The target is an ArsR family transcriptional regulator from Halobacteria, possibly a single domain of the full protein, and the binder is a nanobody (VHH).

Target sequence: MSDDRLYRALASTRRRRLLWLLLEEGRYPVEEAVSVLLGWDVSSAGGMKTPEDRRRLVIELVHVHLPLLEEAGIVSYDRKGGFVELEPLDPPVEALIRQTVGSDPSTL

Starting nanobody sequence: EVQLVESGGGLVQTGDSLRLSCAASGSDFGGLVMAWFRQAPGKQRELVARVHDEGIIDYADFAKVRFTISRDTAKQTVYLQMSSLRPEDTAVYYCAVFDDDDSYWGQGTQVTVSS

Folding the sequences together gives this model.
Amino acid sequence: MSDDRLYRALASTRRRRLLWLLLEEGRYPVEEAVSVLLGWDVSSAGGMKTPEDRRRLVIELVHVHLPLLEEAGIVSYDRKGGFVELEPLDPPVEALIRQTVGSDPSTL
Amino acid sequence: EVQLVESGGGLVQTGDSLRLSCAASGSDFGGLVMAWFRQAPGKQRELVARVHDEGIIDYADFAKVRFTISRDTAKQTVYLQMSSLRPEDTAVYYCAVFDDDDSYWGQGTQVTVSS
């Protein structure tokens, strides 16, 4: 995995928050991840999220974020099952991700 | 604010080719991913193709052989060349631009393919 792909993967608040979830759980249903990410957006933005906001986040996760993380070798995305799973990571890569995402996803 | 304007849609016959263009205007967006989506009546919007700023291209299975996406970064424009069009390609085609945490969408351009 190139350093450029890794840094690109970590350049998004949504991708960092998703990785925070996966560092704890390993494997996560995409629909539940969407709900958690929407909840963090409300905390940060201070507004109610609509069904349209949810639909847009699903499109972004499925077509942008998850493919970028897959291309970086960080996750595998089971499109039919609706799950995302953290790949086994080399320890230096995992350490960088943990350092970057920190312990409080609301501040990312 | 970023605005996306699609053009090039229209009514064509089965077997025809068509080139869609999408010009992005506005300042200060990164354009990490530029993509084409389509939505047929009564169906969910689906990816046609996307191109990353590093040049990596991904196609939906139905598009891999017949469609070609390209981008001109200097003009902030993305193109979709569609060949061997079929009636099932009839849809509104949407341009989308994604940055790390933002997305922008055009209003869509209609493509209708008659028998």

The site is a largely helical surface that combines basic and hydrophobic patches. Near the target's N-terminus, R8 and R15 flank A11, S12, T13 and R14, while further along its chain I59, H63, V64, P67 and L68 offer packing surface beside the acidic E60. The nanobody engages this site through all three CDRs and part of its framework. Residues are numbered sequentially along each chain, not by an antibody scheme.

All structures and binding outcomes here are computed, not measured. Each variant is built on, and compared with, the working design, meaning the best design up to that point.

## F98V+D100N

In CDR3, F98 rests against target E60 and V64, while D100 contacts target A11, makes a backbone hydrogen bond to S12 and forms a salt bridge with R15. In the F98V+D100N variant, predicted recognition of the target is poorer. V98 reaches only target V64, and N100 loses the backbone bond and holds target R15 by a hydrogen bond alone. Either reduced packing or the missing charge could be responsible.

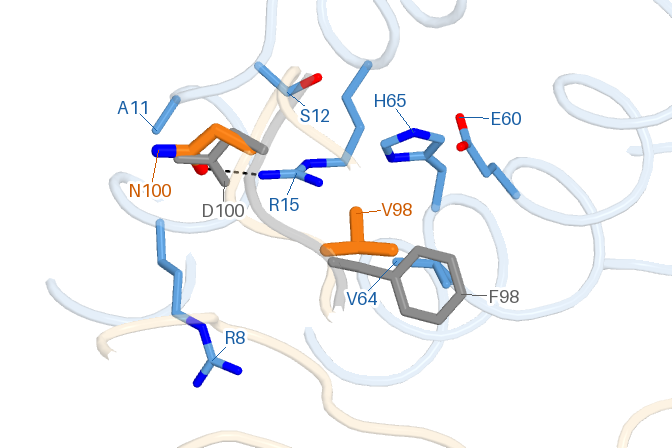
F98V and D100N, with old side chains in gray, new ones in orange, and target residues including S12, R15, E60 and V64 in blue. Each close-up shows one of several predicted models, with close polar atoms joined by dashes; the description keeps to bonds found in a majority of the models.

## D53E+F98Y

D53 in CDR2 pairs with target R8, and F98 lies against target E60 and V64. When D53E+F98Y is applied, contact with the target is expected to weaken sharply. No reliable binding mode emerges, so the effects of the longer acid and the added hydroxyl cannot be traced.

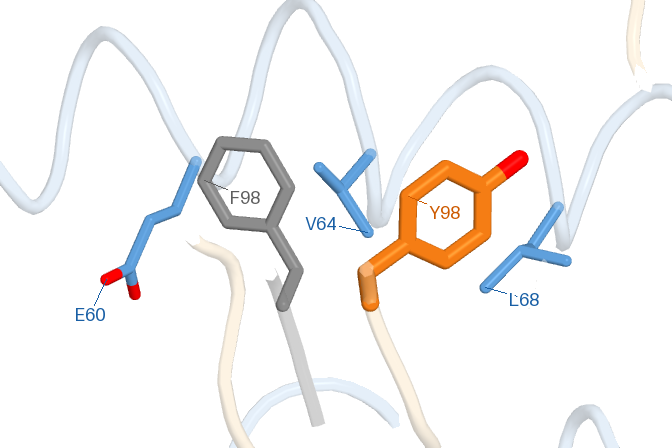
F98Y beside target E60, V64 and L68.

## R50H

R50 in CDR2 leans on target P67. The predicted outcome of R50H for engagement of the target is a loss. H50 only grazes target H63, suggesting that histidine lacks the reach of arginine.

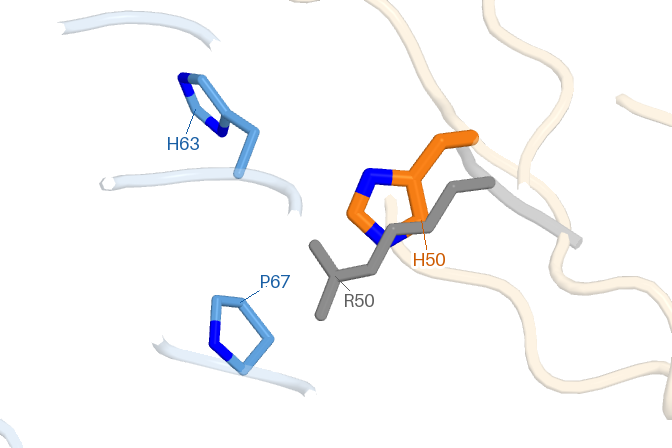
R50H with target H63 and P67.

## R50K+F98H

These mutations alter the binder's arginine at target P67 and its ring at target E60 and V64. R50K+F98H greatly weakens predicted binding. The nanobody cannot be placed with confidence, so contacts offer no explanation, but retaining a positive charge and a ring appears insufficient.

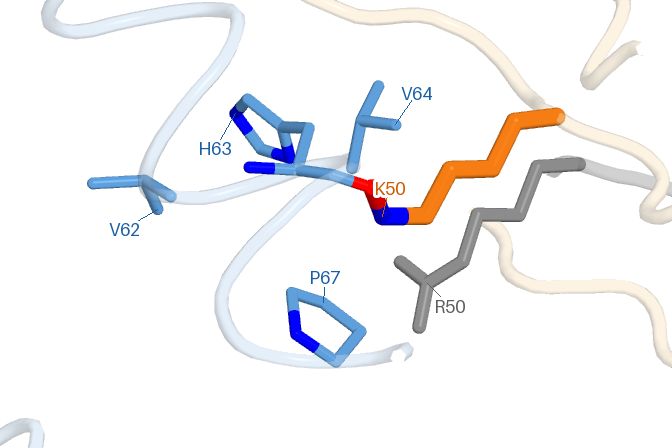
R50K near target H63, V64 and P67.

## D53W+D101Y

D53 forms a salt bridge with target R8, while D101 in CDR3 hydrogen-bonds to target S12 and the backbone of T13 and R14. Set against the working design, D53W+D101Y is far inferior in computed binding. No dependable complex results. Two bulky aromatics replace small acids, and either could disrupt a polar anchor.

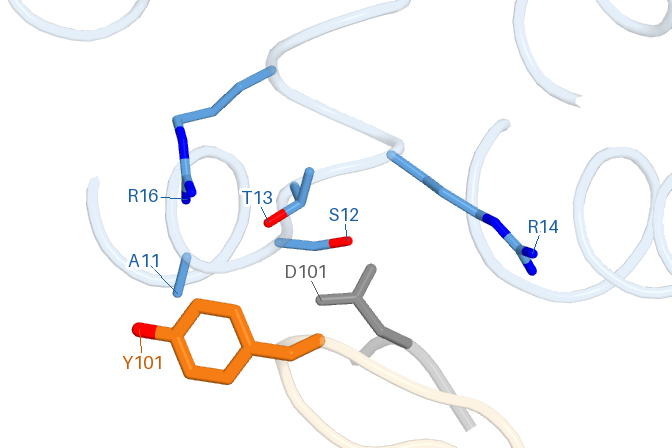
D101Y beside target S12, T13 and R14.

## D58Y+D101N

D58 in CDR2 has no stable target contact, whereas D101 grips the target's S12 to R14 segment. In the D58Y+D101N variant, modelled recognition is poorer. Y58 also makes no lasting contact, and N101 merely brushes target A11, S12 and T13. A carboxylate probably suits the backbone amides at this helix start better than a neutral amide does, although D101N is not tested alone.

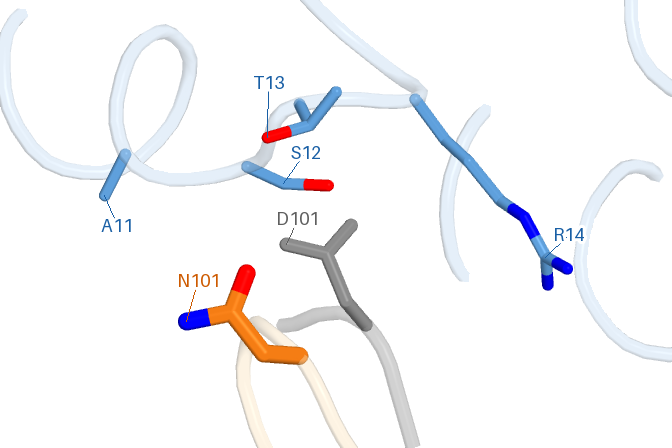
D101N with target A11, S12, T13 and R14.

## F98I

Only F98, the CDR3 ring against target E60 and V64, changes here. When F98I is applied, predicted contact with the target weakens severely. There is no trustworthy structure to inspect, but hydrophobicity alone seems inadequate, and the size or flatness of phenylalanine probably matters.

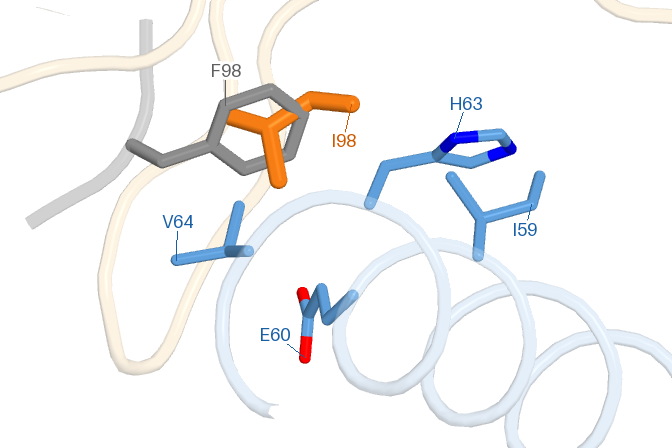
F98I among target I59, E60, H63 and V64.

## H52S

H52 in CDR2 sits against target L68. The computed outcome of H52S for target engagement is an improvement, and the mutation joins the working design. S52 makes no persistent contact in this model, so its own interactions do not explain the gain. A smaller side chain may let CDR2 settle more favorably.

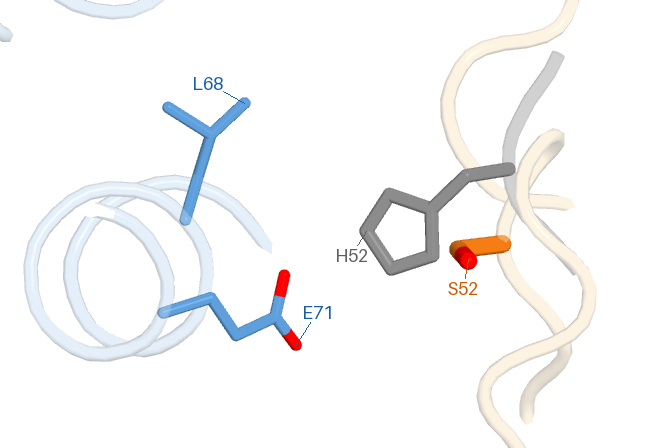
H52S near target L68 and E71.

## E54F

In the new working design, E54 in CDR2 forms a salt bridge with target R8. E54F weakens predicted binding. The ring lies against target R5 and R8, but in this loop context that packing apparently does not repay the lost charge pair.

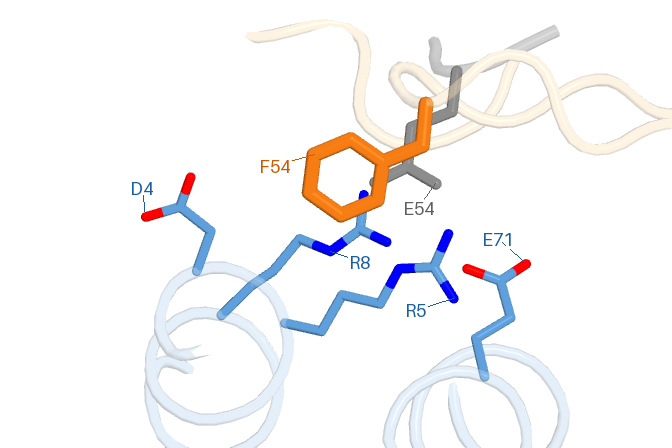
E54F with target D4, R5, R8 and E71.

## G30S+D53A

G30 in CDR1 has no stable target contact, while D53 pairs with target R8. Compared with the working design, G30S+D53A is inferior in predicted binding. S30 remains unengaged, A53 only skims target R8, and binder L32 and V33 lose their packing against target L68 and V64. The uncompensated loss of a salt bridge is a plausible cause, though the two mutations are not separated.

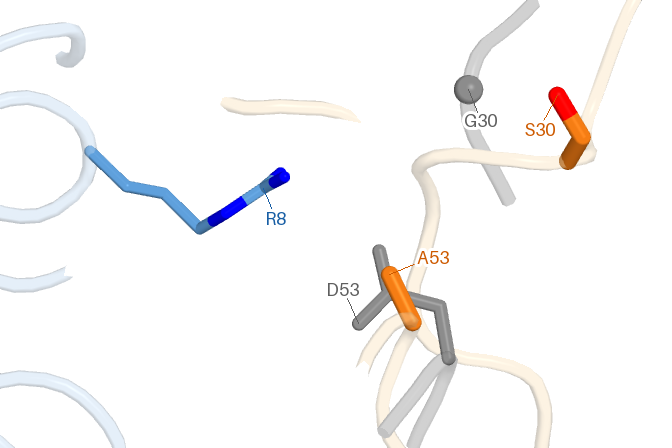
G30S and D53A with target R8.

## D100Y+D101S

These two CDR3 aspartates hold the target from A11 to R15 through packing, hydrogen bonds and a salt bridge. In the D100Y+D101S variant, predicted recognition is much poorer. No credible bound arrangement is found. Removing both acids probably dismantles this polar anchor, but their individual shares are unknown.

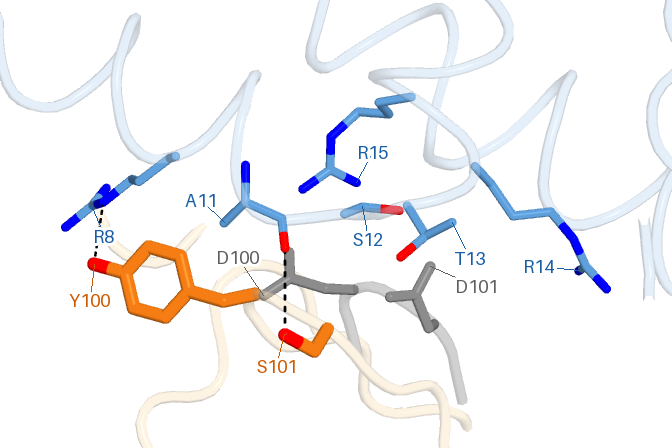
D100Y and D101S beside target R8 and A11 through R15.

## R50K+F98D

R50 now contacts target H63 and hydrogen-bonds to its backbone, while F98 covers target I59, E60 and V64. When R50K+F98D is applied, contact with the target is expected to weaken greatly. The complex is too uncertain to interpret. An aspartate would plausibly sacrifice packing and repel target E60, although the lysine may also contribute.

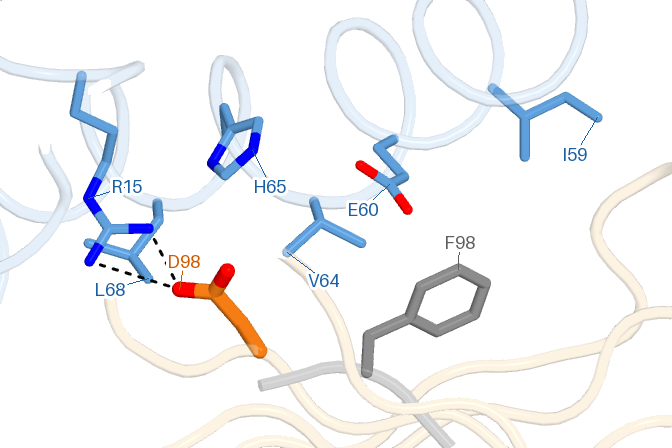
F98D among target residues including I59, E60 and V64.

## D53A+E54F

Both CDR2 acids form salt bridges with target R8. The predicted outcome of D53A+E54F for engagement is an improvement, and both mutations are carried forward with H52S. A53 lightly touches target R8 and L68, while F54 nestles among target R5, R8, L68, E71 and A72. Binder G31 gains a backbone hydrogen bond to target R8.

E54F alone is unfavorable, as is D53A alongside G30S, so the benefit appears to depend on the pairing. The small alanine may allow the ring to reach the target's L68 to A72 surface, which it misses when binder D53 is present.

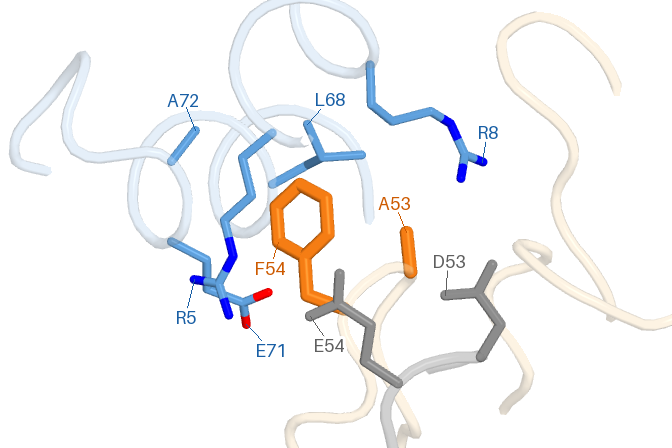
D53A and E54F with target R5, R8, L68, E71 and A72.

## F54Y

F54 now spans target R5, R8, L68, E71 and A72. F54Y weakens modelled binding. Tyrosine retains target R5, L68 and E71 but loses R8 and A72, suggesting that its hydroxyl displaces the ring from a close fit.

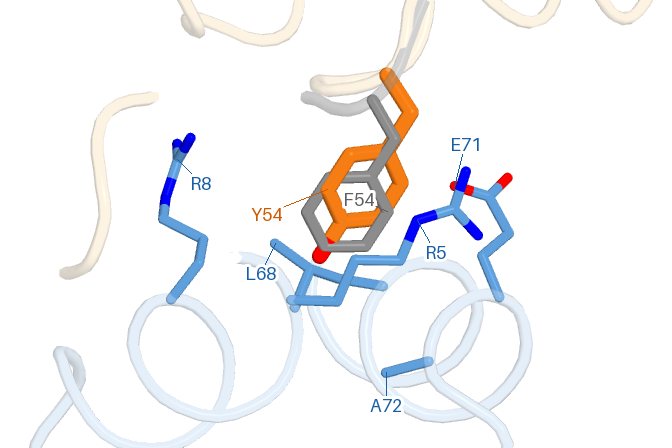
F54Y among target R5, R8, L68, E71 and A72.

## R50I+D101S

R50 bonds to the backbone of target H63 and contacts P67, close to the similarly charged target R79. D101 hydrogen-bonds along target S12 to R14. Set against the working design, R50I+D101S is far inferior in predicted binding. I50 touches target H63 without a hydrogen bond, and S101 has no lasting contact. Polar interactions disappear at two separate places, and both losses may matter.

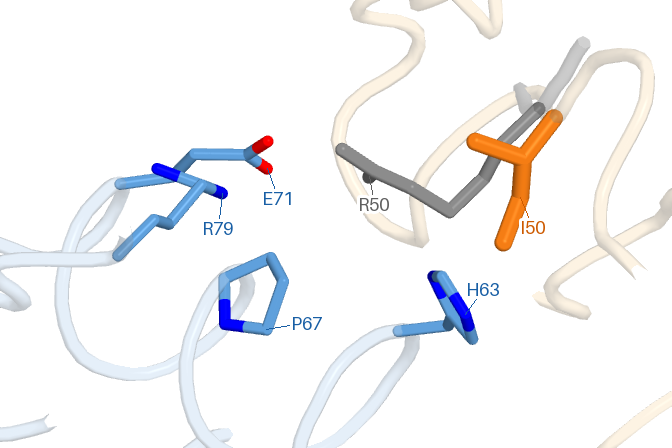
R50I near target H63, P67, E71 and R79.

## F54T

This mutation replaces the CDR2 ring lodged among target R5, R8, L68, E71 and A72. In the F54T variant, computed recognition is much poorer. T54 only hydrogen-bonds to target E71, and binder D100 loses a salt bridge with target R8. Threonine is probably too small to cover this surface.

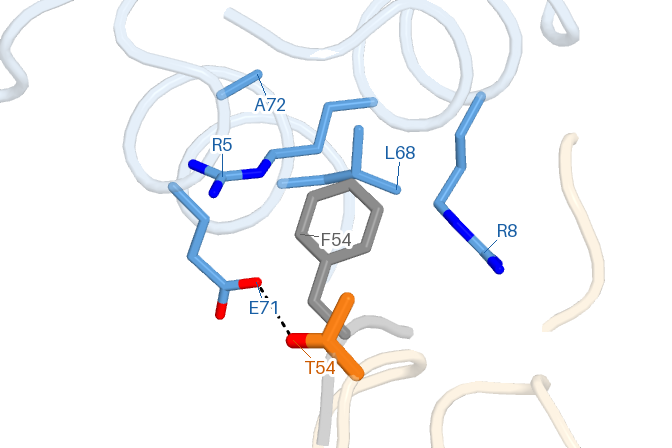
F54T with target R5, R8, L68, E71 and A72.

## A53W+I56Y

In CDR2, A53 grazes target R8 and L68, and I56 rests on target E71. When A53W+I56Y is applied, contact with the target is predicted to weaken. W53 meets target D4 and R8, while Y56 hydrogen-bonds to target R5 and retains E71. However, binder G31 loses its bond to target R8, and F54 loses target A72. The added bulk may create new contacts at the expense of better ones.

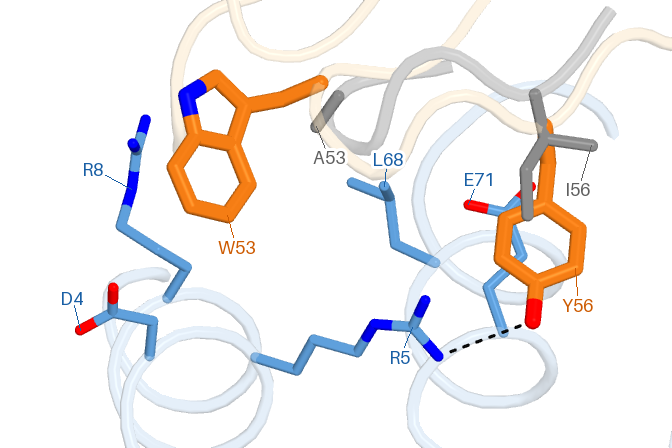
A53W and I56Y beside target D4, R5, R8, L68 and E71.

## G30S

G30 in CDR1 makes no consistent contact with the target. The computed outcome of G30S for engagement is essentially no change, and the working design keeps glycine. S30 is likewise unengaged. This hints that D53A drives the loss in G30S+D53A, although the backgrounds differ.

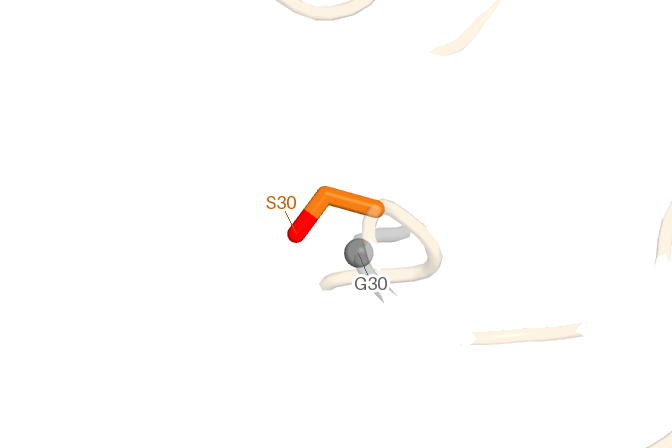
G30S, with no target residue close enough to be drawn.

## S103D

S103 in CDR3 hydrogen-bonds to target E60. S103D weakens predicted binding. D103 gains a salt bridge with target R56 but places its charge near target E60, while binder R50 and D100 lose their backbone hydrogen bonds with target H63 and S12. Repulsion and these wider shifts probably outweigh the new pairing.

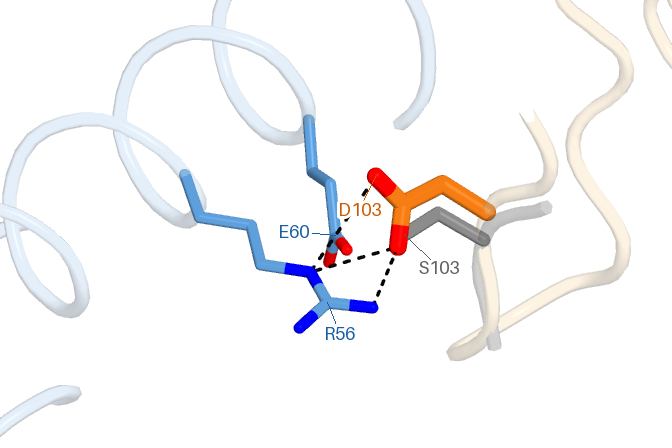
S103D with target R56 and E60.

## Requirements of the interface

The best design overall is H52S+D53A+E54F. Its predicted binding is far better than that of the starting nanobody, and its interface is modelled with confidence.

Final nanobody sequence: EVQLVESGGGLVQTGDSLRLSCAASGSDFGGLVMAWFRQAPGKQRELVARVSAFGIIDYADFAKVRFTISRDTAKQTVYLQMSSLRPEDTAVYYCAVFDDDDSYWGQGTQVTVSS

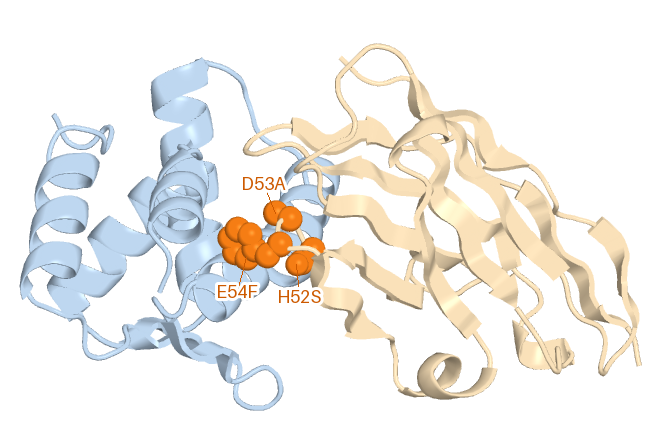
The whole final complex, with the target in pale blue, the binder in pale orange and the side chains from H52S+D53A+E54F as orange spheres.

The predictions favor two phenylalanines on the binder: F54 among target R5, R8, L68, E71 and A72, and F98 against target E60 and V64. F54 does best beside a small A53, and serine is preferred over histidine at binder position 52, where it hydrogen-bonds to target E71 in the final model. Framework residues F37, L47 and W105 cover target I59 and H63, although no variant tests them.

The favored polar contacts come from binder D100, which pairs with target R8 and R15, and binder D101, which bonds along target S12 to R14. Support for both aspartates comes from combined mutations only. The models also prefer a long arginine at binder position 50, reaching target H63 and P67, and a neutral serine at 103 beside target E60.

The predictions argue against shrinking either phenylalanine or making it more polar, crowding binder positions 53 and 56 together with aromatics, removing the acids at 100 and 101, or placing an acid next to target E60. Giving up the CDR2 salt bridges to target R8 is favored only where a well-seated ring takes their place.